# A Minibinder for a Polaromonas Acetyltransferase

An arginine projects from a helix on the target, a ribosomal protein N-acetylase from an unclassified Polaromonas. Its side chain offers a partner a positive charge, hydrogen bond donors and a hydrocarbon stem to lean against, and the starting 70-residue minibinder engages it through charge, hydrogen bonding and packing alike.

Target sequence: MDSRSAPSPSFLPPSLRAPEAADYLALGGWVRDADTCLRWAGPKLKYPFKPARLSRLLAEPGANSFVMSRGPAAPALGFGQFWVRDPGVAHLARIILAPTARGQGLGTTLCELLMAEATHAVGASAFTLRVYRDNDPALAIYERLGFAVVPDLSDARVFAMRKQA

Starting binder: SEEDEEIFAKINHLAQKYGVVNDPDGLRKIVVSVGFSEELFDKGWKKYAKNPNEVDLDKLIEYLLKERKQ

Folding the sequences together gives this model.
Amino acid sequence: MDSRSAPSPSFLPPSLRAPEAADYLALGGWVRDADTCLRWAGPKLKYPFKPARLSRLLAEPGANSFVMSRGPAAPALGFGQFWVRDPGVAHLARIILAPTARGQGLGTTLCELLMAEATHAVGASAFTLRVYRDNDPALAIYERLGFAVVPDLSDARVFAMRKQA
Amino acid sequence: SEEDEEIFAKINHLAQKYGVVNDPDGLRKIVVSVGFSEELFDKGWKKYAKNPNEVDLDKLIEYLLKERKQ
């Protein structure tokens, strides 16, 4: 309590942990406008939102929420969710990096960690996600990871994508 | 304040984590665990419960934070 100095940086490899209340407050600060909010979380999350409510606003039945960080006490570098829609298939959603973590390959790392967690925790052998057609950086990541567009499930604004493990 | 935001976020998070967003007994335990009295919780519940099993949680938390400062 006697100091508010920044914690020493952790040099641990990125890993997933359960979100805490402080992580949701930080996550609220990563979303600075309505368009970013829509593209990240979909139309059901209204912008502006109160960051202190975000844990409840992002709660969906069956969703598994994770923070990526460099250690159990380290600040969040990213956030993401998955849930099982069909046996063996995990849907990835609401993937976002802290602004300071962008441009470092950590988007790929976060997606890999989420898939590994879904494989380990629920036996997923296939993965799905949705991404805006004009989100070239995310699309490049997902294509490199082996996701392919599913045209029949895509719409005018969004690619539905699938990867078979 | 930042402290108020942290307390607000903590109550919301714990209520969601334990599935007690509209459960007065569960919420009472959470609210006490972060430092509020049962008496203050009961006053807030009486003011902001829509029925015995539903509450405007945001307004309840705002009430608790306001009254704590007095």
């Amino acid at each position: 309590m006697d100091s508010r100095s920044a914690p020493s940086p952790s040099f641990l490899p990125p890993s997933l942990r359960a979100p805490e209340a402080a992580d949701y407050l930080a996550l609220g600060g990563w979303v600075r406008d309505a368009d970013t909010c829509l593209r990240w979380a979909g139309p059901k999350l209204k912008y502006p939102f109160k960051p202190a409510r975000l844990s409840r606003l992002l709660a969906e039945p069956g969703a598994n929420s994770f923070v990526m960080s460099r250690g159990p006490a380290a600040p969040a570098l990213g956030f993401g969710q998955f849930w099982v829609r069909d046996p063996g298939v995990a849907h990835l959603a609401r993937i976002i990096l802290a602004p300071t973590a962008r441009g470092q390959g950590l988007g790929t790392t976060l997606c890999e960690l989420l898939m590994a967690e879904a494989t380990h925790a629920v036996g997923a052998s296939a993965f799905t996600l949705r991404v805006y057609r004009d989100n070239d950086p995310a699309l490049a990541i997902y294509e490199r990871l082996g996701f392919a567009v599913v045209p029949d499930l895509s719409d005018a604004r969004v690619f539905a994508m699938r990867k078979q493990a | 304040s930042e402290e108020d935001e942290e307390i607000f976020a903590k109550i919301n998070h714990l209520a969601q984590k334990y599935g007690v967003v509209n459960d007065p007994d569960g919420l009472r335990k959470i609210v006490v665990s972060v430092g509020f009295s049962e008496e203050l919780f009961d006053k807030g519940w009486k003011k902001y419960a829509k029925n015995p099993n539903e509450v405007d949680l945001d307004k309840l938390i705002e009430y608790l934070l306001k009254e704590r400062k007095q």

This residue, target Arg56, meets Asn12 from the binder's first helix and Leu57 and Asp58 from its fourth. The binder's first helix also lies across target Glu20, Ala21, Leu25, Ala52, Arg53, Ser55 and Ala59. All structures and binding outcomes here come from computation, and none is measured. Each trial modifies the best design so far, called the current lead.

## 1. F8M+D42E

Binder Phe8, in the first helix, rests against target Ala52 and Arg53, while binder Asp42, in the third, makes no lasting target contact. With F8M+D42E, the binder is expected to bind far more tightly, and the variant becomes the current lead.

Met8 keeps only the Ala52 contact, and binder Asn12 gains a hydrogen bond to that alanine's backbone. A flexible chain in place of a ring may let the helix settle better, although the two replacements are not tested separately.

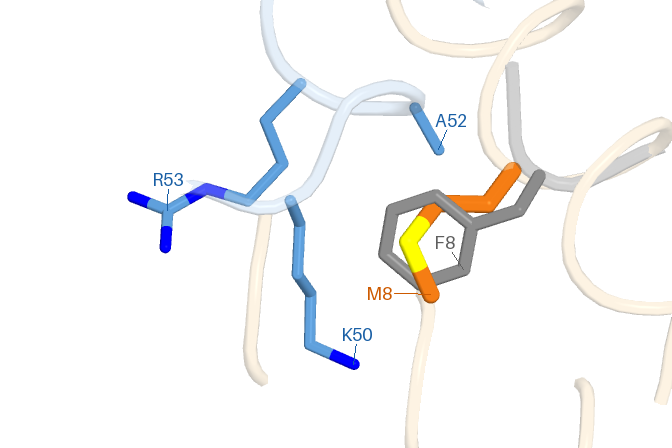
F8M is shown beside target Lys50, Ala52 and Arg53, with the old side chain gray, the new one orange and target residues blue. In every panel, a dashed line is a polar contact in that particular model; the text goes by what most predictions agree on, which may be fewer bonds.

## 2. H13Y+Q16E

In the binder's first helix, His13 touches target Glu20 and Ala21 and makes a backbone hydrogen bond to Ser55, while Gln16 touches target Ala59. Given H13Y+Q16E, the variant is expected to roughly equal the current lead in binding, and it is not adopted.

The old contacts survive, and Tyr13 also reaches target Tyr24 and hydrogen bonds to the backbone of target Pro19. These additions may only repay the cost of displacing water.

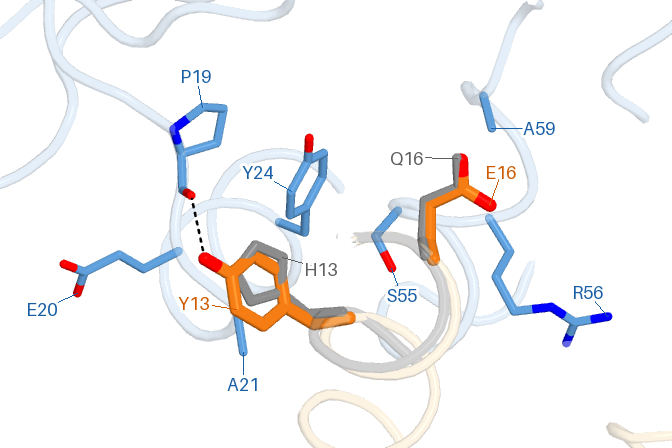
H13Y+Q16E is shown with target Pro19, Glu20, Ala21, Tyr24, Ser55 and Ala59.

## 3. E5M

Binder Glu5, early in the first helix, grazes target Leu25 and Ala52. The E5M variant is predicted to bind the target far worse than the current lead.

It cannot be placed reliably on the target. Methionine might seem suited to two nonpolar neighbors, and the faint original contacts do not explain the loss.

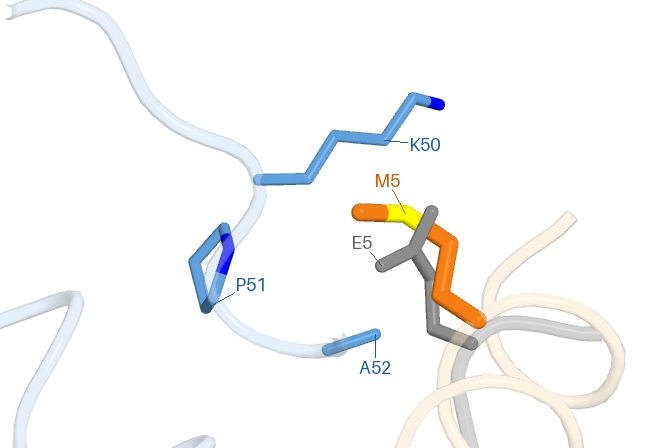
E5M is laid onto the earlier design's pose near target Lys50, Pro51 and Ala52.

## 4. K10M+Q16M

Along the binder's first helix, Lys10 just brushes target Ala21, and Gln16 lies against target Ala59. With K10M+Q16M, the binder is expected to bind far less tightly, so the current lead stays.

No dependable bound arrangement emerges. Both replacements exchange a polar side chain for a greasy one, which may suit the edge of an interface poorly, but this trial cannot divide the blame.

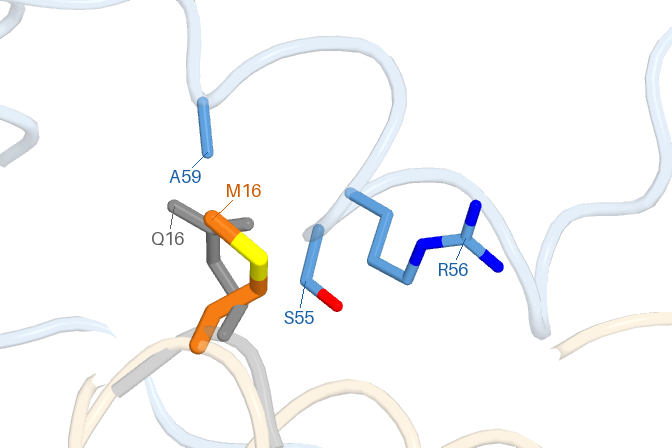
Q16M is shown with target Ser55, Arg56 and Ala59.

## 5. E6V+A9F

Binder Glu6 skims target Leu25, and binder Ala9, a turn further along the first helix, nestles against target Leu25 and Ala52. Given E6V+A9F, the variant is expected to fall far short of the current lead in binding.

Its position on the target is uncertain. A phenyl ring plausibly overfills a space that fits a methyl group, though valine, a poorer helix former than glutamate, could also contribute.

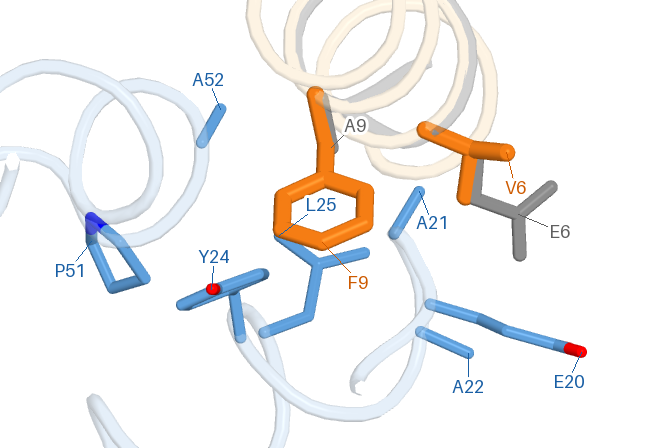
E6V+A9F is overlaid on the earlier pose, with target Ala21, Tyr24, Leu25 and Ala52 among the residues drawn.

## 6. K10S

Binder Lys10, with its marginal contact to target Ala21, now changes alone. The K10S variant is computed to bind the target far worse and is set aside.

The complex has no trustworthy geometry, and so light a contact hardly accounts for that. Lysine may support the acidic first helix through its charge, which both serine and the earlier methionine lack.

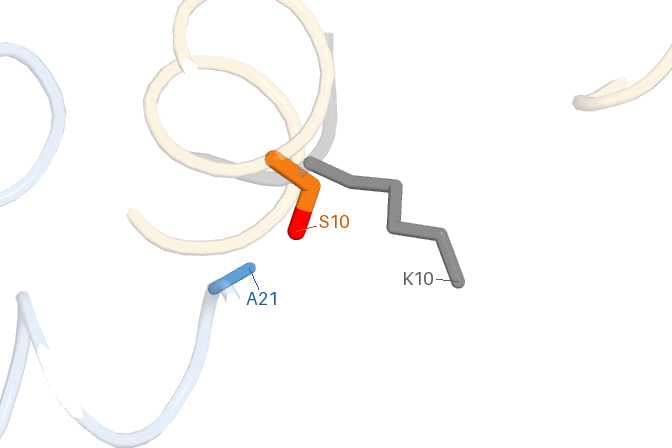
K10S is superimposed on the earlier pose beside target Ala21.

## 7. M8I

Binder Met8 sits against target Ala52. With M8I, the binder is expected to bind less tightly, and the current lead keeps methionine.

Ile8 still touches Ala52, but binder Asn12 loses its hydrogen bond to that residue's backbone and shifts its packing from target Arg56 to Arg53. Binder Val21, in a loop, gains contact with Arg56. Isoleucine branches close to the backbone and may nudge the helix out of its better alignment.

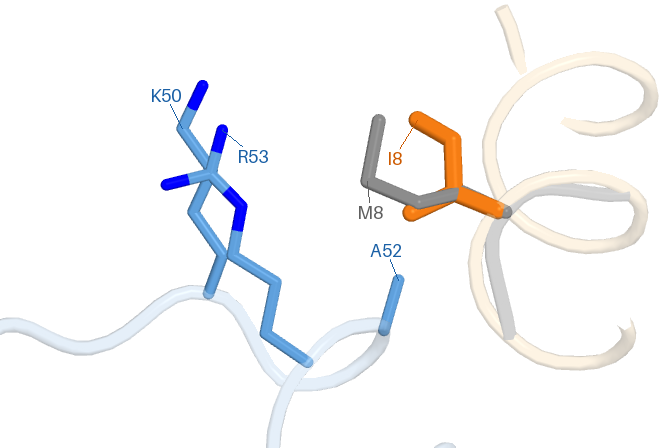
M8I is shown with target Lys50, Ala52 and Arg53.

## 8. D58E

Binder Asp58, in the fourth helix, lies against target Arg53 and forms salt bridges with both Arg53 and Arg56. Given D58E, the variant is expected to bind far more weakly than the current lead.

No bound orientation can be assigned with confidence. Glutamate keeps the charge and adds one methylene group, which suggests that the two arginines need the carboxylate at a particular distance from the helix.

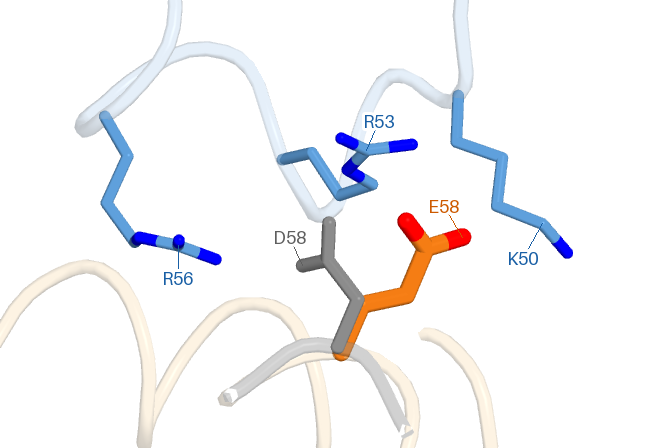
D58E is laid onto the earlier pose near target Lys50, Arg53 and Arg56.

## 9. L57M

Binder Leu57, also in the fourth helix, leans on target Arg56. The L57M variant is predicted to bind the target about as well, leaving the current lead unchanged.

Met57 makes the same contact. Either medium-sized nonpolar chain appears able to support the arginine.

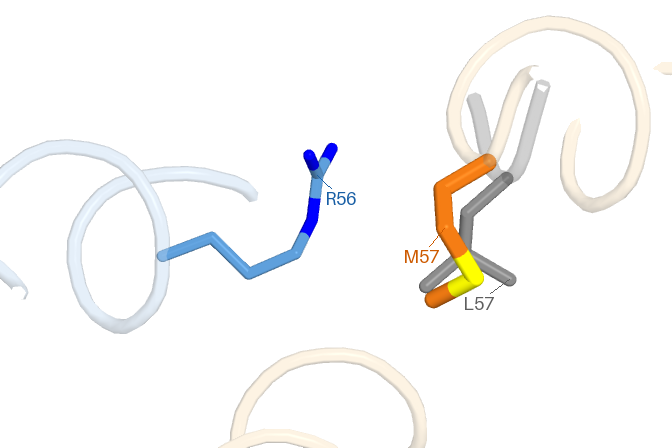
L57M is shown beside target Arg56.

## 10. E5W+Q16E

Binder Glu5 lightly touches target Leu25 and Ala52, and binder Gln16 meets target Ala59. With E5W+Q16E, the binder is expected to bind far less tightly than the current lead.

The model leaves its placement unresolved. Because Q16E appears without net harm in trial 2, the bulky tryptophan is the likelier cause, although neither replacement is tested alone.

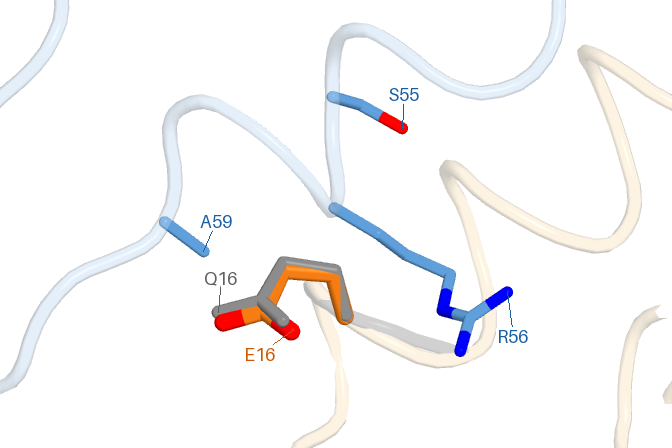
Q16E is shown with target Ser55, Arg56 and Ala59.

## 11. E6Y+N53D

Binder Glu6 only grazes target Leu25, and binder Asn53 occupies a loop with no persistent target contact. Given E6Y+N53D, the variant is expected to trail the current lead in binding by a wide margin.

There is no reliable complex to inspect, and the old contacts offer little explanation. Both this variant and that of trial 5 remove Glu6, each time alongside another replacement.

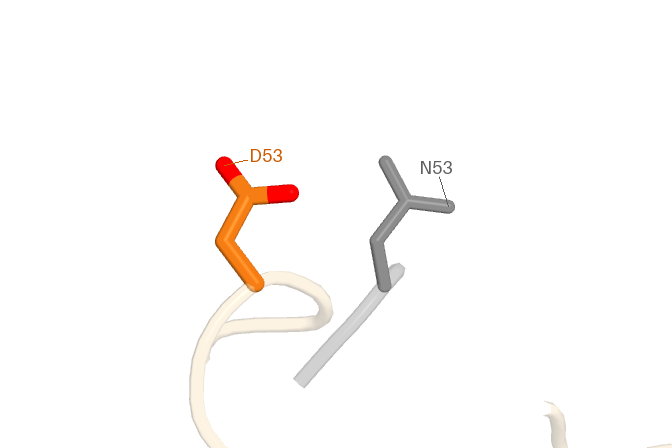
N53D is overlaid on the earlier pose, with no target residue near enough to draw.

## 12. E6M+D58E

Binder Glu6 sits at the fringe of target Leu25, while binder Asp58 bridges target Arg53 and Arg56. The E6M+D58E variant is modelled as binding the target far worse and is dropped.

Its docking is uncertain. D58E alone is enough for a loss of this kind, so the trial says little about methionine at position 6 beyond its failure to compensate.

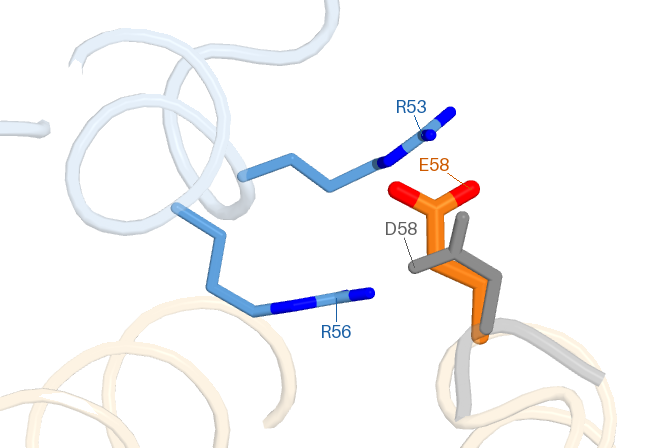
D58E is superimposed on the earlier pose with target Arg53 and Arg56.

## 13. E5P+A9Y

Binder Glu5 and Ala9 both face target Leu25 and Ala52, the former loosely and the latter snugly. With E5P+A9Y, the binder is expected to bind far less tightly than the current lead.

No convincing binding mode is found. Proline can disturb a helix, and tyrosine may crowd the target as proposed for phenylalanine in trial 5. Either could be responsible.

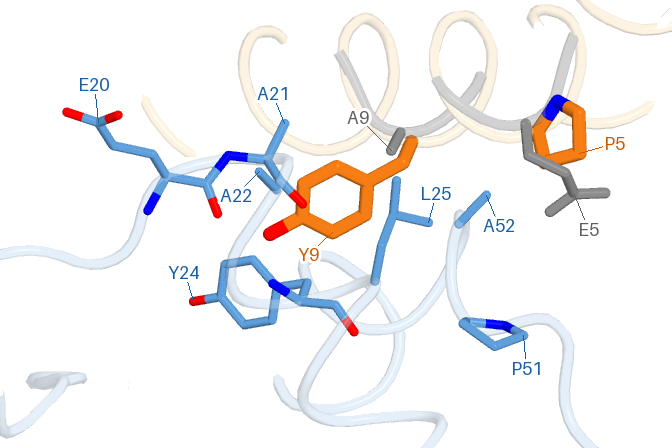
E5P+A9Y is laid onto the earlier pose near target Ala21, Tyr24, Leu25, Pro51 and Ala52.

## 14. M8E

Binder Met8 has target Ala52 as its only steady partner. Given M8E, the variant is expected to far surpass the current lead in binding, and it takes over that role.

Glu8 preserves the Ala52 contact and adds salt bridges to target Lys50 and Arg53. Its methylene groups probably supply the packing that methionine provided, while its carboxylate answers two positive charges that a neutral side chain cannot.

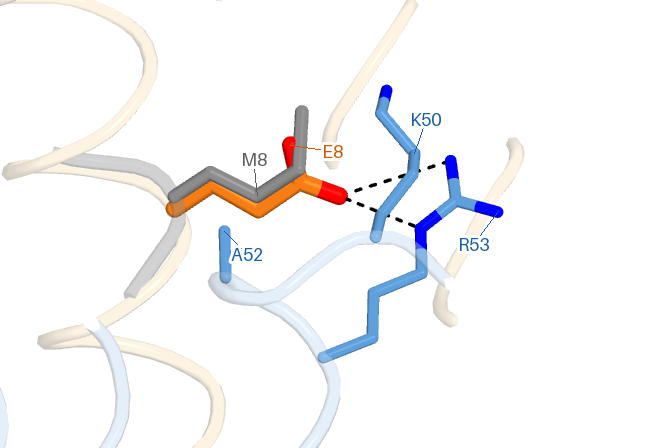
M8E is shown with target Lys50, Ala52 and Arg53.

## 15. E8W+L57F

Binder Glu8 pairs with target Lys50 and Arg53 and touches Ala52, while binder Leu57 supports target Arg56. The E8W+L57F variant is predicted to bind the target far worse than the current lead.

It finds no well-defined seat. Tryptophan cannot form the salt bridges, a likely cost, and a rigid ring at position 57 may add crowding.

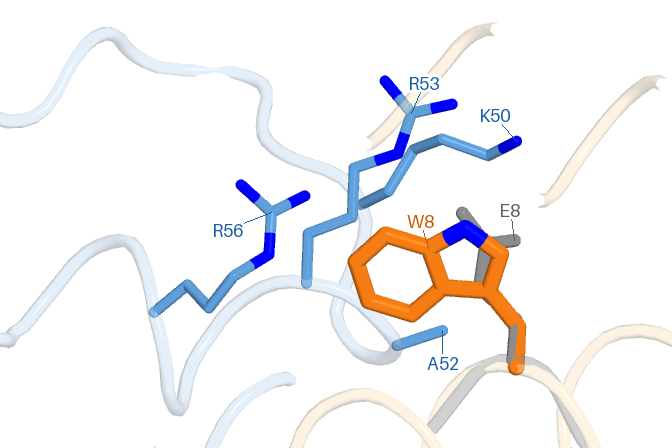
E8W is overlaid on the earlier pose with target Lys50, Ala52, Arg53 and Arg56.

## 16. S33A

Binder Ser33, in the second helix, has no regular contact with the target. With S33A, the binder is expected to bind about as tightly, and the current lead stands.

Ala33 likewise makes no steady contact, so losing the hydroxyl presumably matters little to recognition.

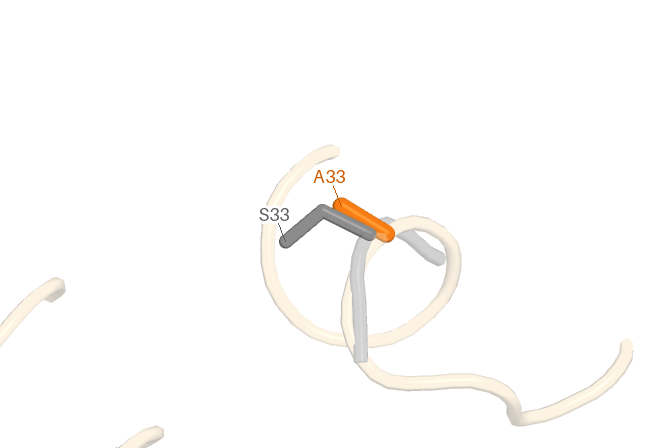
S33A is shown with no target residue close enough to draw.

## 17. E5D+L57K

In the current lead, binder Glu5 rests on target Leu25, and binder Leu57 on target Arg56. Given E5D+L57K, the variant is expected to fall far below that design in binding.

The bound structure is indeterminate. Lysine would put a positive charge beside Arg56, and aspartate may fit the first helix less well, but their effects cannot be separated.

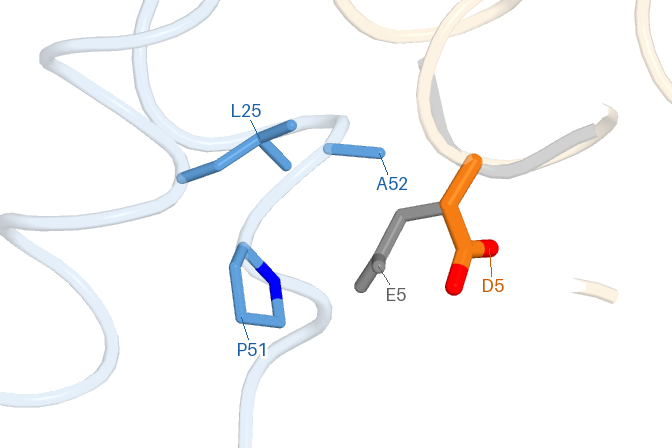
E5D is superimposed on the earlier pose near target Leu25, Pro51 and Ala52.

## 18. E5Q+N12T

Binder Glu5 contacts target Leu25. Binder Asn12 lies against target Arg56 and hydrogen bonds both to it and to the backbone of target Ala52. The E5Q+N12T variant is computed to bind the target worse and is not kept.

Gln5 only skims Leu25 and Ala52, and Thr12 touches target Arg53 with neither hydrogen bond retained. Arg56 gains contact with binder Gln16 but loses binder Leu57. Threonine's shorter reach is a plausible cause, though Gln5 may share in the loss.

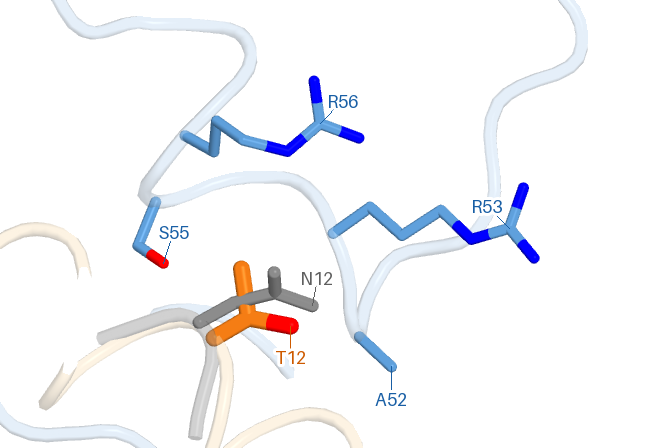
N12T is shown with target Ala52, Arg53, Ser55 and Arg56.

## 19. E5S+N53K

Binder Glu5 lies against target Leu25, and the binder's loop residue Asn53 has no stable target partner. With E5S+N53K, the binder is expected to bind more tightly, and the variant becomes the current lead.

Ser5 makes glancing contact with target Leu25 and Ala52, and binder Lys53 gains no steady partner. These contacts do not explain the improvement, and neither replacement can be credited alone.

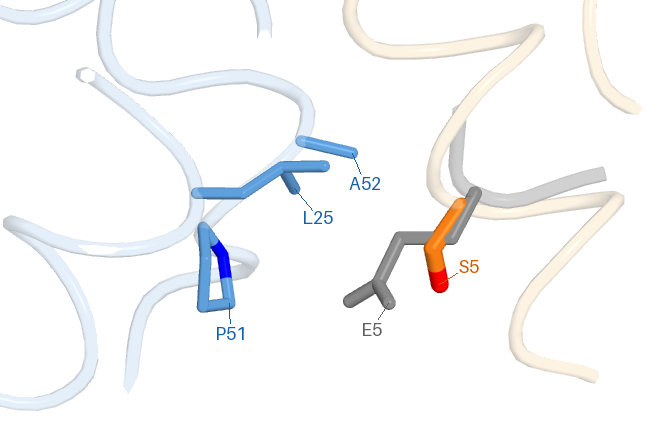
E5S is shown with target Leu25, Pro51 and Ala52.

## What the target wants from a binder

The best design overall is that of trial 19, which carries E5S+F8E+D42E+N53K relative to the start. It is predicted to bind far better than the starting binder, and its interface is modelled with confidence.

Final binder: SEEDSEIEAKINHLAQKYGVVNDPDGLRKIVVSVGFSEELFEKGWKKYAKNPKEVDLDKLIEYLLKERKQ

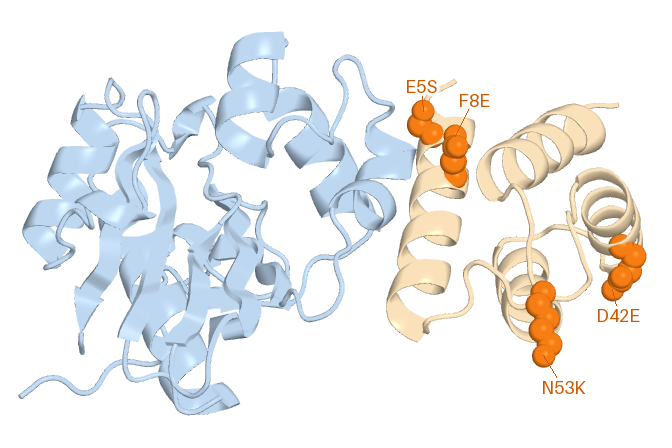
The final complex is shown with the target pale blue, the binder pale orange and side chains that differ from the start as orange spheres.

The predictions favor well-placed acidic side chains facing target Lys50, Arg53 and Arg56. On the binder, that means glutamate at position 8, the clearest isolated gain, and the shorter aspartate at 58. In the final model, binder Glu62 also pairs with target Arg53, and binder Val21 touches target Arg56.

Around these charges, the favored binder has asparagine at 12 for hydrogen bonds to target Ala52 and Arg56, a small alanine at 9, and leucine or methionine at 57. It tolerates tyrosine at 13 together with glutamate at 16. Serine at 5 is favored in combination with lysine at 53, and Lys10 is worth keeping despite its faint contact.

The predictions argue against lengthening binder Asp58, placing isoleucine at 8 or putting methionine at 5. On the weaker evidence of paired replacements, they also discourage removing binder Glu6, threonine at 12, a positive charge at 57, and aromatic rings at 5, 8, 9 or 57.